# Fitting a nanobody to a LuxR surface

How can one binder satisfy aromatic rings, opposite charges and polar groups within a single patch? That is the problem posed by this site on the regulatory protein LuxR from Rhizobiaceae, where helices and a loop place tryptophan, tyrosine and histidine among charged and polar neighbours. Rings favor burial, while buried polar groups need partners to replace water.

Target sequence, possibly a single domain: MVDLSPVELSLFDAIAKRLFWKLLELTDPEIMAELVSRVEVQMTRREMEALHYLADGMTSNDIGKVLDISSHTVDWYMNGIQEKLKAKNRHHVVALAFRLGLIS

Starting nanobody: QVQLVESGGGLVQAGGSLRLSCAASGITFSNYVTGWYRQAPGKERELVAGIYSGSGSTYYADSVKGRFTISRDNAKNTVYLQMNSLKPEDTAVYYCAAINLDDDDKEYWGQGTQVTVSS

A model of the two together, with the target as the first chain:
């Protein structure tokens, strides 16, 4: 059965995010490096720029002013980063980015 | 000339359903990040749901997860928002947007369609 209800999809997503971060915490360094490499390949230049400003505490509006794009466009970059990192929210994005060495 | 046209809005009772459509001309939706925003009177426009061009991954705001579903029909160059279990708080003008992410970041917006949910 490949079709899932909205409730089943939401539960699957929550379990997958939990399992992903548990696996990263328990995985040996070689497997961790492989997972980090896959994330880094997926990150675009704009996503990395926005991530650095987010880590400095900037809002979508602030970031948009710096990058000369709308806050709506910034939100799309942020949501893309959040999905790629399997993060729960923007605070979690920042924490994971530092933990994975995507920013310093 | 790029044009995004929303349709399917209207008045519905709480608990009801609506399906919004956004048809594009002048661009190919599958090459763009596409999504739905909404703006209630006196509030800022907020992203409700979206589909990414590359992965086809979807995004949903927490307030609509489990109730709204976004989809794209590439053959019709149309994006849909299925809205179920509607609440008075969902009352807003809904806008379709397409953004050329990671390229020139150009944004295209529709003119909006009113959704009103009565109690």
């Amino acid at each position: 059965m490949v079709d899932l209800s909205p409730v089943e999809l939401s539960l699957f997503d929550a379990i997958a995010k939990r399992l992903f971060w548990k696996l990263l915490e328990l995985t040996d360094p070689e497997i961790m490096a492989e997972l980090v490499s896959r994330v880094e390949v997926q990150m675009t230049r704009r996503e990395m720029e926005a991530l650095h400003y987010l880590a400095d505490g900037m809002t979508s509006n602030d970031i948009g002013k710096v990058l000369d794009i709308s806050s709506h466009t910034v939100d799309w970059y942020m949501n893309g980063i959040q999905e790629k990192l399997k993060a729960k929210n923007r605070h979690h994005v920042v924490a994971l980015a530092f933990r994975l060495g995507l920013i310093s | 000339q790029v044009q995004l046209v929303e349709s399917g809005g209207g008045l519905v009772q709480a608990g009801g359903s609506l399906r919004l459509s956004c048809a594009a001309s002048g661009i190919t939706f599958s090459n763009y990040v596409t999504g739905w925003y909404r703006q209630a009177p006196g509030k800022e426009r907020e992203l409700v749901a979206g589909i990414y061009s590359g992965s086809g991954s979807t995004y949903y705001a927490d307030s609509v997860k489990g109730r709204f579903t976004i989809s794209r029909d590439n053959a019709k160059n149309t994006v849909y928002l299925q809205m179920n279990s509607l609440k008075p708080e969902d009352t807003a003008v809904y806008y379709c947007a397409a953004i050329n992410l990671d390229d020139d970041d150009k944004e295209y917006w529709g003119q909006g369609t009113q959704v009103t949910v009565s109690s």

Nothing here is measured; all structures and outcomes are predictions. Numbering runs sequentially along each chain, without an antibody scheme. Each step mutates the baseline, the best nanobody so far.

## Step 1: Val33→Ala

Could Val33→Ala boost affinity for the target?

Prediction: Yes, it likely boosts binding. The starting nanobody has no reliable placement, whereas this variant docks with CDR1's Ala33 against target Trp76. A lone methyl may fit where branched valine crowds the ring. This becomes the baseline.

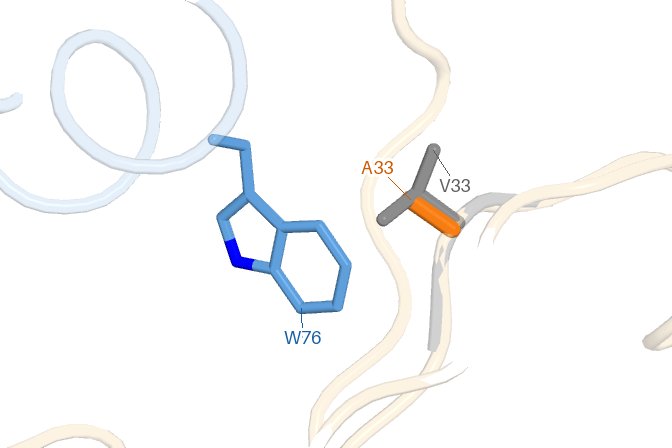
Val33→Ala beside target Trp76, with the old side chain gray, the new one orange and target residues blue. These views use one predicted model apiece and draw its polar contacts as dashes; a bond that most other predictions lack is treated as absent in the text.

## Step 2: Thr34→Val/Tyr52→Ser

Is Thr34→Val/Tyr52→Ser an upgrade over the baseline?

Prediction: No, it's a large downgrade, with no dependable pose. CDR1's Thr34 only grazes the target, but CDR2's Tyr52 rests on target Trp76 and Gly80 and hydrogen-bonds to their backbone. Serine probably lacks that reach, though either mutation could contribute.

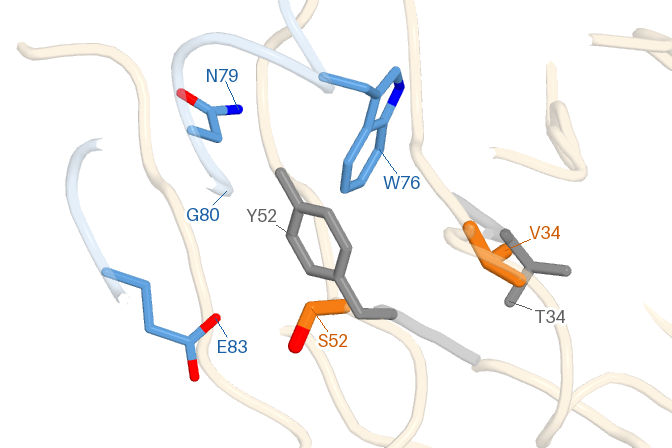
Tyr52→Ser/Thr34→Val with target Trp76, Asn79, Gly80 and Glu83.

## Step 3: Tyr52→His/Ile99→Gln

Does Tyr52→His/Ile99→Gln tighten or loosen the modelled complex?

Prediction: It loosens the complex, leaving its arrangement uncertain. Histidine is shorter than tyrosine, and glutamine puts a polar amide where CDR3's Ile99 packs against target Thr73 and Trp76. Either could be costly.

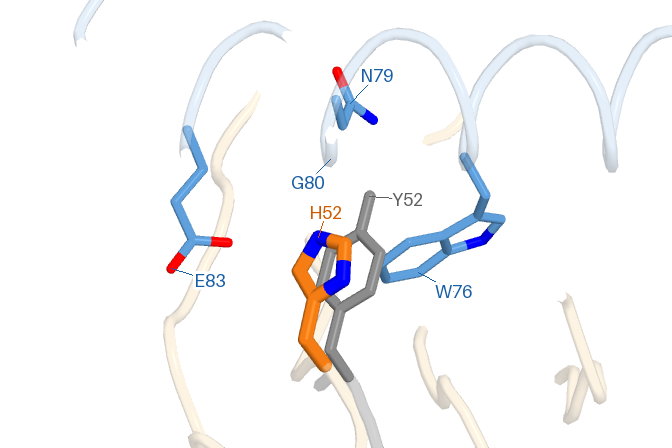
Tyr52→His with target Trp76, Asn79, Gly80 and Glu83.

## Step 4: Gly35→Arg/Tyr52→Glu

What does Gly35→Arg/Tyr52→Glu do to binding?

Prediction: It weakens binding, and no clear pose emerges. CDR1's Gly35 lies at the edge of target Trp76, where arginine may not fit, while glutamate gives up the Tyr52 ring. Their effects cannot be separated.

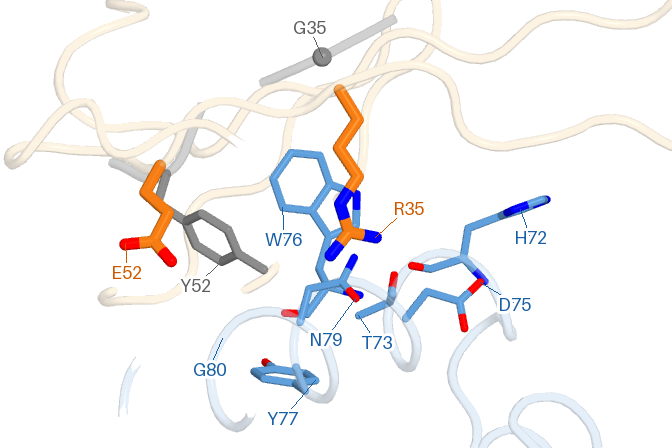
Tyr52→Glu/Gly35→Arg laid onto the baseline pose, near target residues including Trp76, Asn79 and Gly80.

## Step 5: Tyr52→Asp

Could Tyr52→Asp alone raise affinity?

Prediction: No, it likely reduces binding, and the docking becomes unreliable. This isolates position 52. Aspartate is short and normally cannot donate a hydrogen bond, so it probably replaces neither tyrosine's packing nor its bonds to the target backbone.

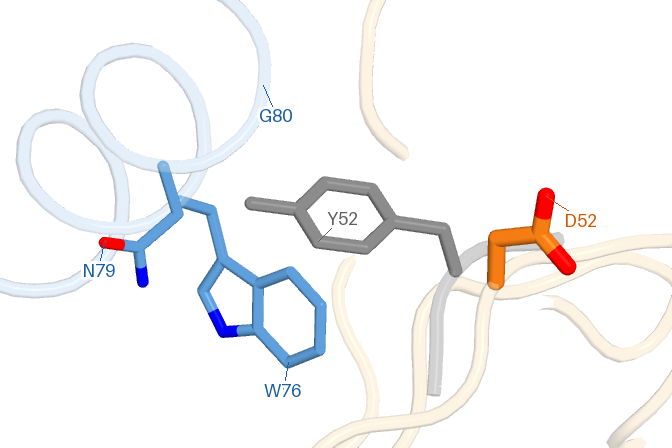
Tyr52→Asp with target Trp76, Asn79 and Gly80.

## Step 6: Asp102→Tyr

Does Asp102→Tyr improve on the baseline?

Prediction: No, it's a downgrade, without a trustworthy pose. CDR3's Asp102 touches and hydrogen-bonds to target Thr44, while its backbone bonds to target Tyr77. A bulky ring may disrupt this compact polar arrangement.

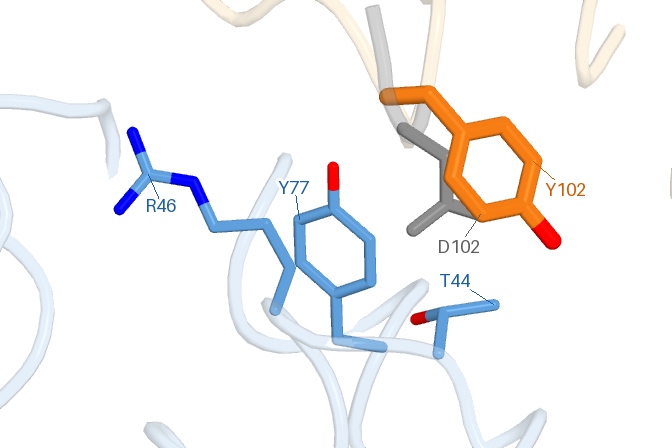
Asp102→Tyr laid onto the baseline pose, with target Thr44, Arg46 and Tyr77.

## Step 7: Ala33→Phe

In the model, does Ala33→Phe tighten or loosen the complex?

Prediction: It loosens the complex greatly, and the defined pose disappears. Both valine and phenylalanine fare worse than alanine here, suggesting that the space against target Trp76 admits only a small side chain.

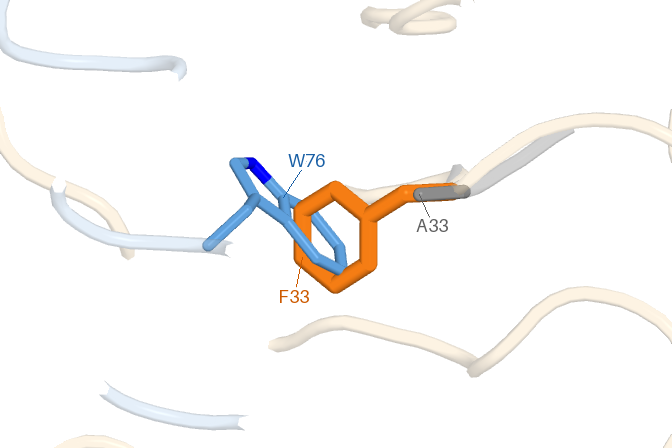
Ala33→Phe laid onto the baseline pose, beside target Trp76.

## Step 8: Tyr59→Leu/Asp105→Gln

How does Tyr59→Leu/Asp105→Gln affect binding?

Prediction: It strengthens binding. In CDR2, Leu59 keeps tyrosine's contact with target Asn79 and adds Trp76. In CDR3, Asp105 gives up a salt bridge to target Arg46, a hydrogen bond to Tyr77 and packing on Ile69, Thr73 and Tyr77. Gln105 instead bonds to the backbone of target Asp68.

Elsewhere, binder Asp102 loses its contacts, Ile99 reaches target His72, and the backbone of binder Leu101 bonds to target Tyr77. CDR3 seems to resettle, so neither mutation earns sole credit. Both join the baseline.

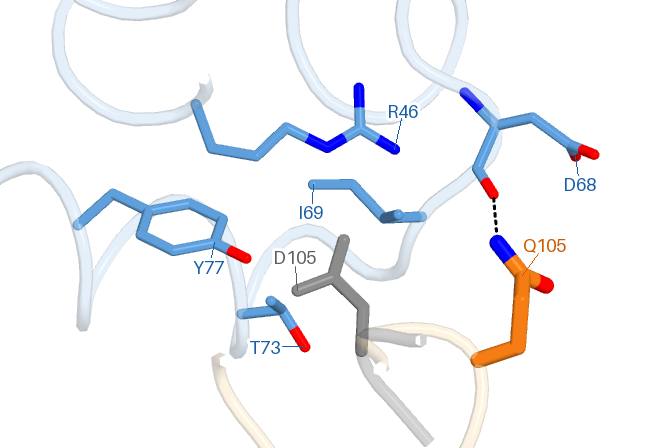
Asp105→Gln with target Arg46, Asp68, Ile69, Thr73 and Tyr77.

## Step 9: Gly50→Leu/Asp104→Met

Could Gly50→Leu/Asp104→Met boost affinity?

Prediction: No, it likely reduces binding sharply, leaving no convincing pose. CDR3's Asp104 forms a salt bridge with target Arg46, hydrogen-bonds to Tyr77 and packs against Ile69 and Tyr77. Methionine cannot supply that charge. Leucine also adds bulk where CDR2's Gly50 skims target Trp76, so both mutations are suspects.

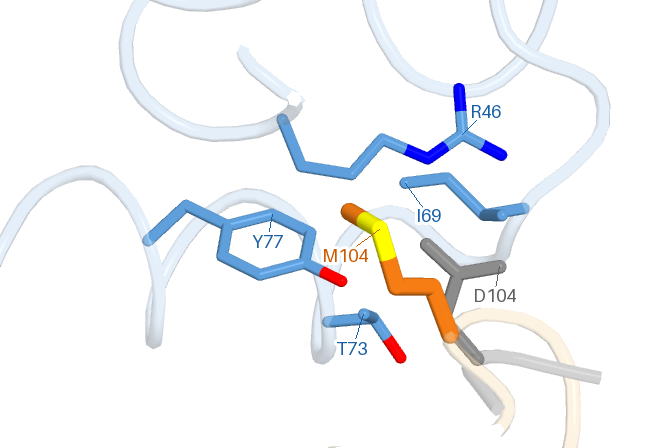
Asp104→Met laid onto the baseline pose, with target Arg46, Ile69, Thr73 and Tyr77.

## Step 10: Leu59→Asp

Is Leu59→Asp an upgrade for binding?

Prediction: No, it's a steep downgrade. Leucine lies against target Trp76 and Asn79, whereas aspartate only brushes Asn79. Binder Ile99 also loses target His72. A short, charged group seems poorly suited to covering this surface.

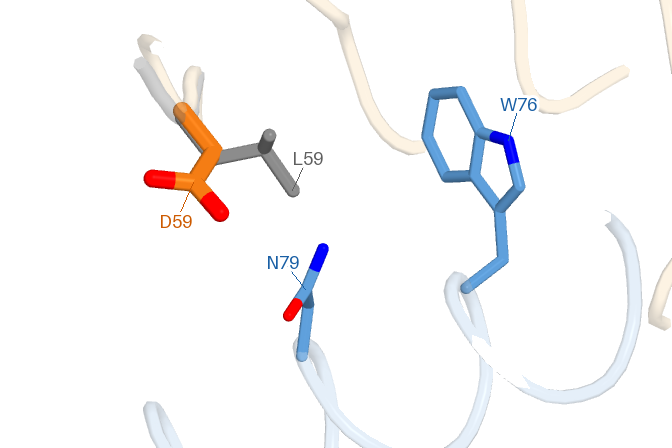
Leu59→Asp with target Trp76 and Asn79.

## Step 11: Gly50→Tyr

Does Gly50→Tyr make the computed complex tighter or looser?

Prediction: It makes it much looser, with no reliable placement. Glycine's faint contact with target Trp76 apparently does not mean there is room to fill. Crowding would fit both this result and the earlier leucine variant.

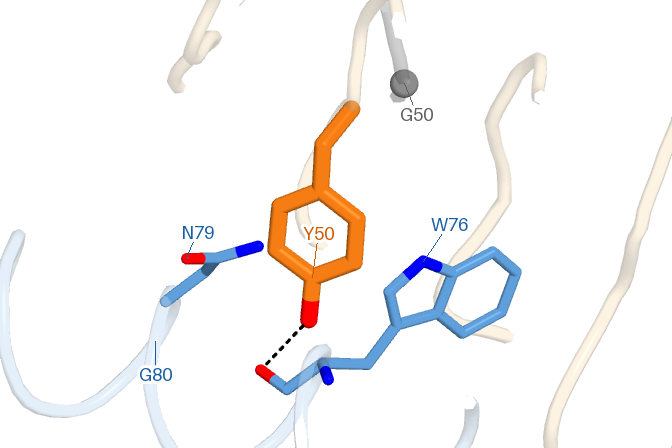
Gly50→Tyr with target Trp76, Asn79 and Gly80.

## Step 12: Tyr52→Asn

What does Tyr52→Asn do to binding?

Prediction: It weakens binding severely, and the pose becomes uncertain. Tyr52 here covers target Trp76, Asn79 and Gly80 and keeps its backbone bonds. Asparagine is neutral and can donate hydrogen bonds, so tyrosine's length and broad ring probably matter too.

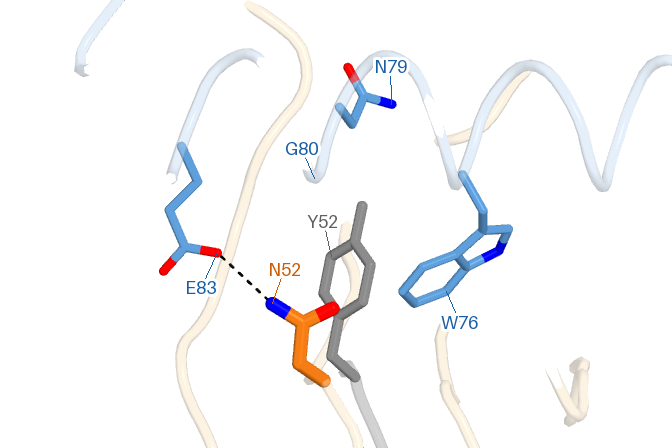
Tyr52→Asn with target Trp76, Asn79, Gly80 and Glu83.

## Step 13: Ile99→Phe

Could Ile99→Phe raise affinity?

Prediction: Yes, it likely boosts binding. Isoleucine touches target His72 and Thr73, while phenylalanine meets His72 and Trp76. Its flat nonpolar face plausibly suits those two rings better. Phe99 enters the baseline.

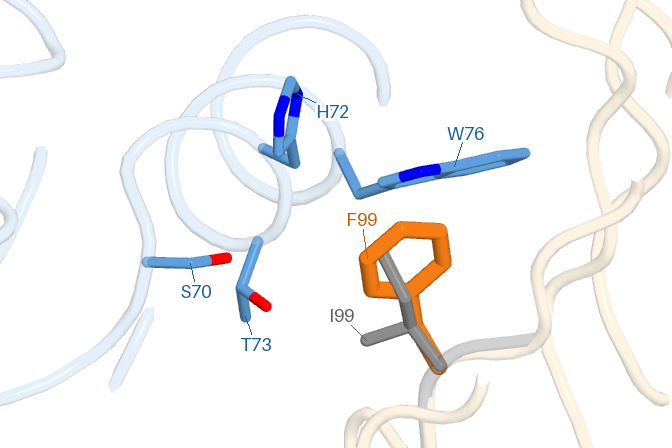
Ile99→Phe with target Ser70, His72, Thr73 and Trp76.

## Step 14: Leu101→Pro

Is Leu101→Pro an upgrade over the baseline?

Prediction: No, it's a major downgrade, with no settled pose. Leu101 packs against target Trp76 and Tyr77, and its backbone hydrogen-bonds to Tyr77. Proline has less reach, lacks a backbone NH and restricts the loop, any of which could spoil the fit.

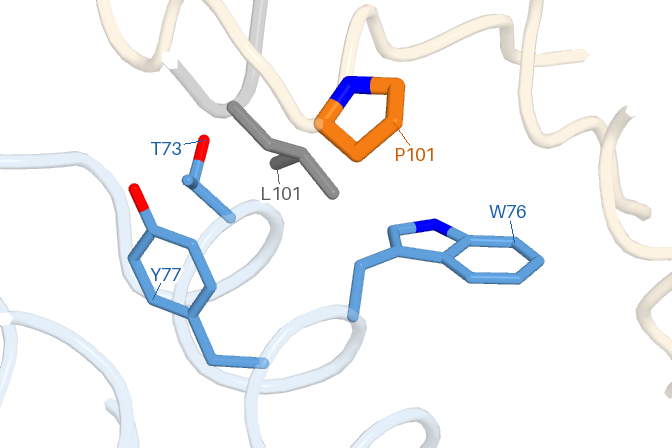
Leu101→Pro with target Thr73, Trp76 and Tyr77.

## Step 15: Ile51→Arg/Asp104→Arg

In the model, does Ile51→Arg/Asp104→Arg tighten or loosen the complex?

Prediction: It loosens the complex. CDR2's position 51 stays marginal to target Trp76, but Arg104 keeps none of aspartate's contacts. Binder Gln105 leaves target Asp68 to bond with Arg46 and touch Ile69. Reversing the charge opposite Arg46 is a plausible cause, though it is not tested alone.

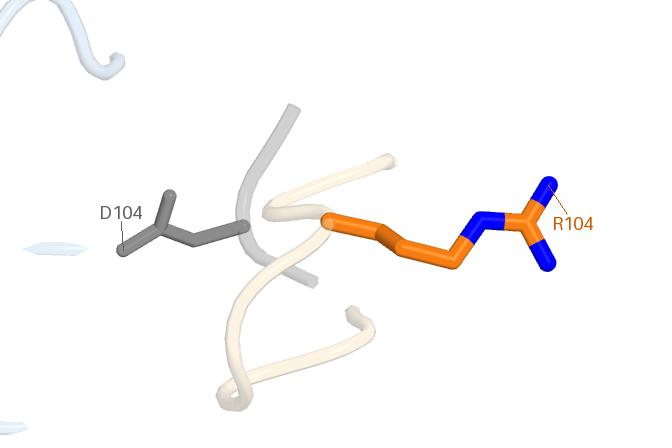
Asp104→Arg with the old binder laid onto the new pose and no target residue near enough to draw.

## Step 16: Gly35→Ser

How does Gly35→Ser affect binding?

Prediction: It weakens binding markedly. Serine packs against target Trp76, and binder Leu59 and Phe99 gain contacts with target Trp76 and Thr73, respectively. Yet framework Tyr37 loses its hydrogen bond to Trp76. Even a small addition may nudge that ring out of position, outweighing the extra packing.

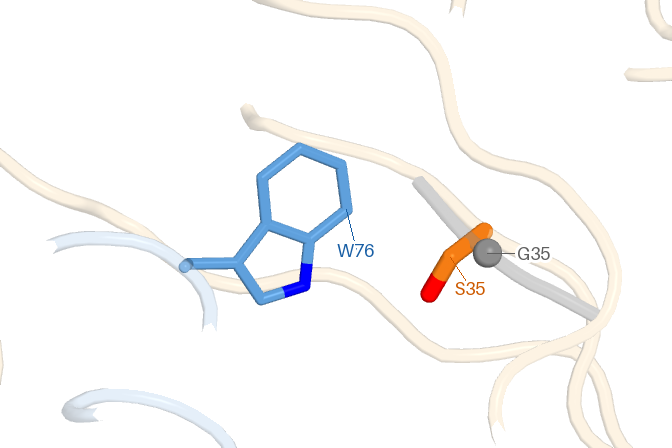
Gly35→Ser beside target Trp76.

## The resulting design

The best design carries Val33→Ala/Tyr59→Leu/Ile99→Phe/Asp105→Gln. It is predicted to bind far better than the start, with moderate confidence in the interface.

Final sequence: QVQLVESGGGLVQAGGSLRLSCAASGITFSNYATGWYRQAPGKERELVAGIYSGSGSTLYADSVKGRFTISRDNAKNTVYLQMNSLKPEDTAVYYCAAFNLDDDQKEYWGQGTQVTVSS

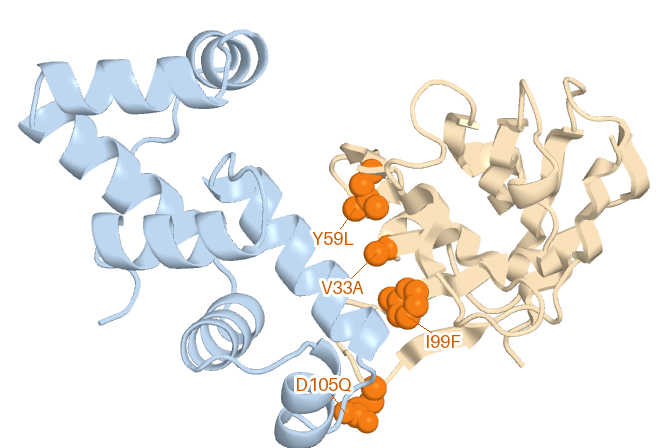
The final complex, with the target pale blue, the binder pale orange and mutated side chains as orange spheres.

## What does this target want?

The predictions favor a close enclosure of target Trp76. On the binder, that means small Ala33, aromatic Phe99, nonpolar Leu101 and Tyr52, which combines packing with bonds to the target backbone. Framework Tyr37 hydrogen-bonds to Trp76 and joins binder Phe99 and Trp109 against target His72, while uncharged Leu59 covers target Asn79.

On the polar side, they favor acidic Asp104 facing target Arg46 and Tyr77, although its replacements all come with a second mutation. Binder Gln105 bonds to the backbone of target Asp68, and binder Glu107, never varied, bonds to target Ser70.

The predictions argue against bulk at binder position 33, enlarging Gly35 or Gly50, shorter polar replacements for Tyr52, aspartate at 59 and proline at 101. Around the target's tryptophan, leaving room appears to matter as much as adding contact.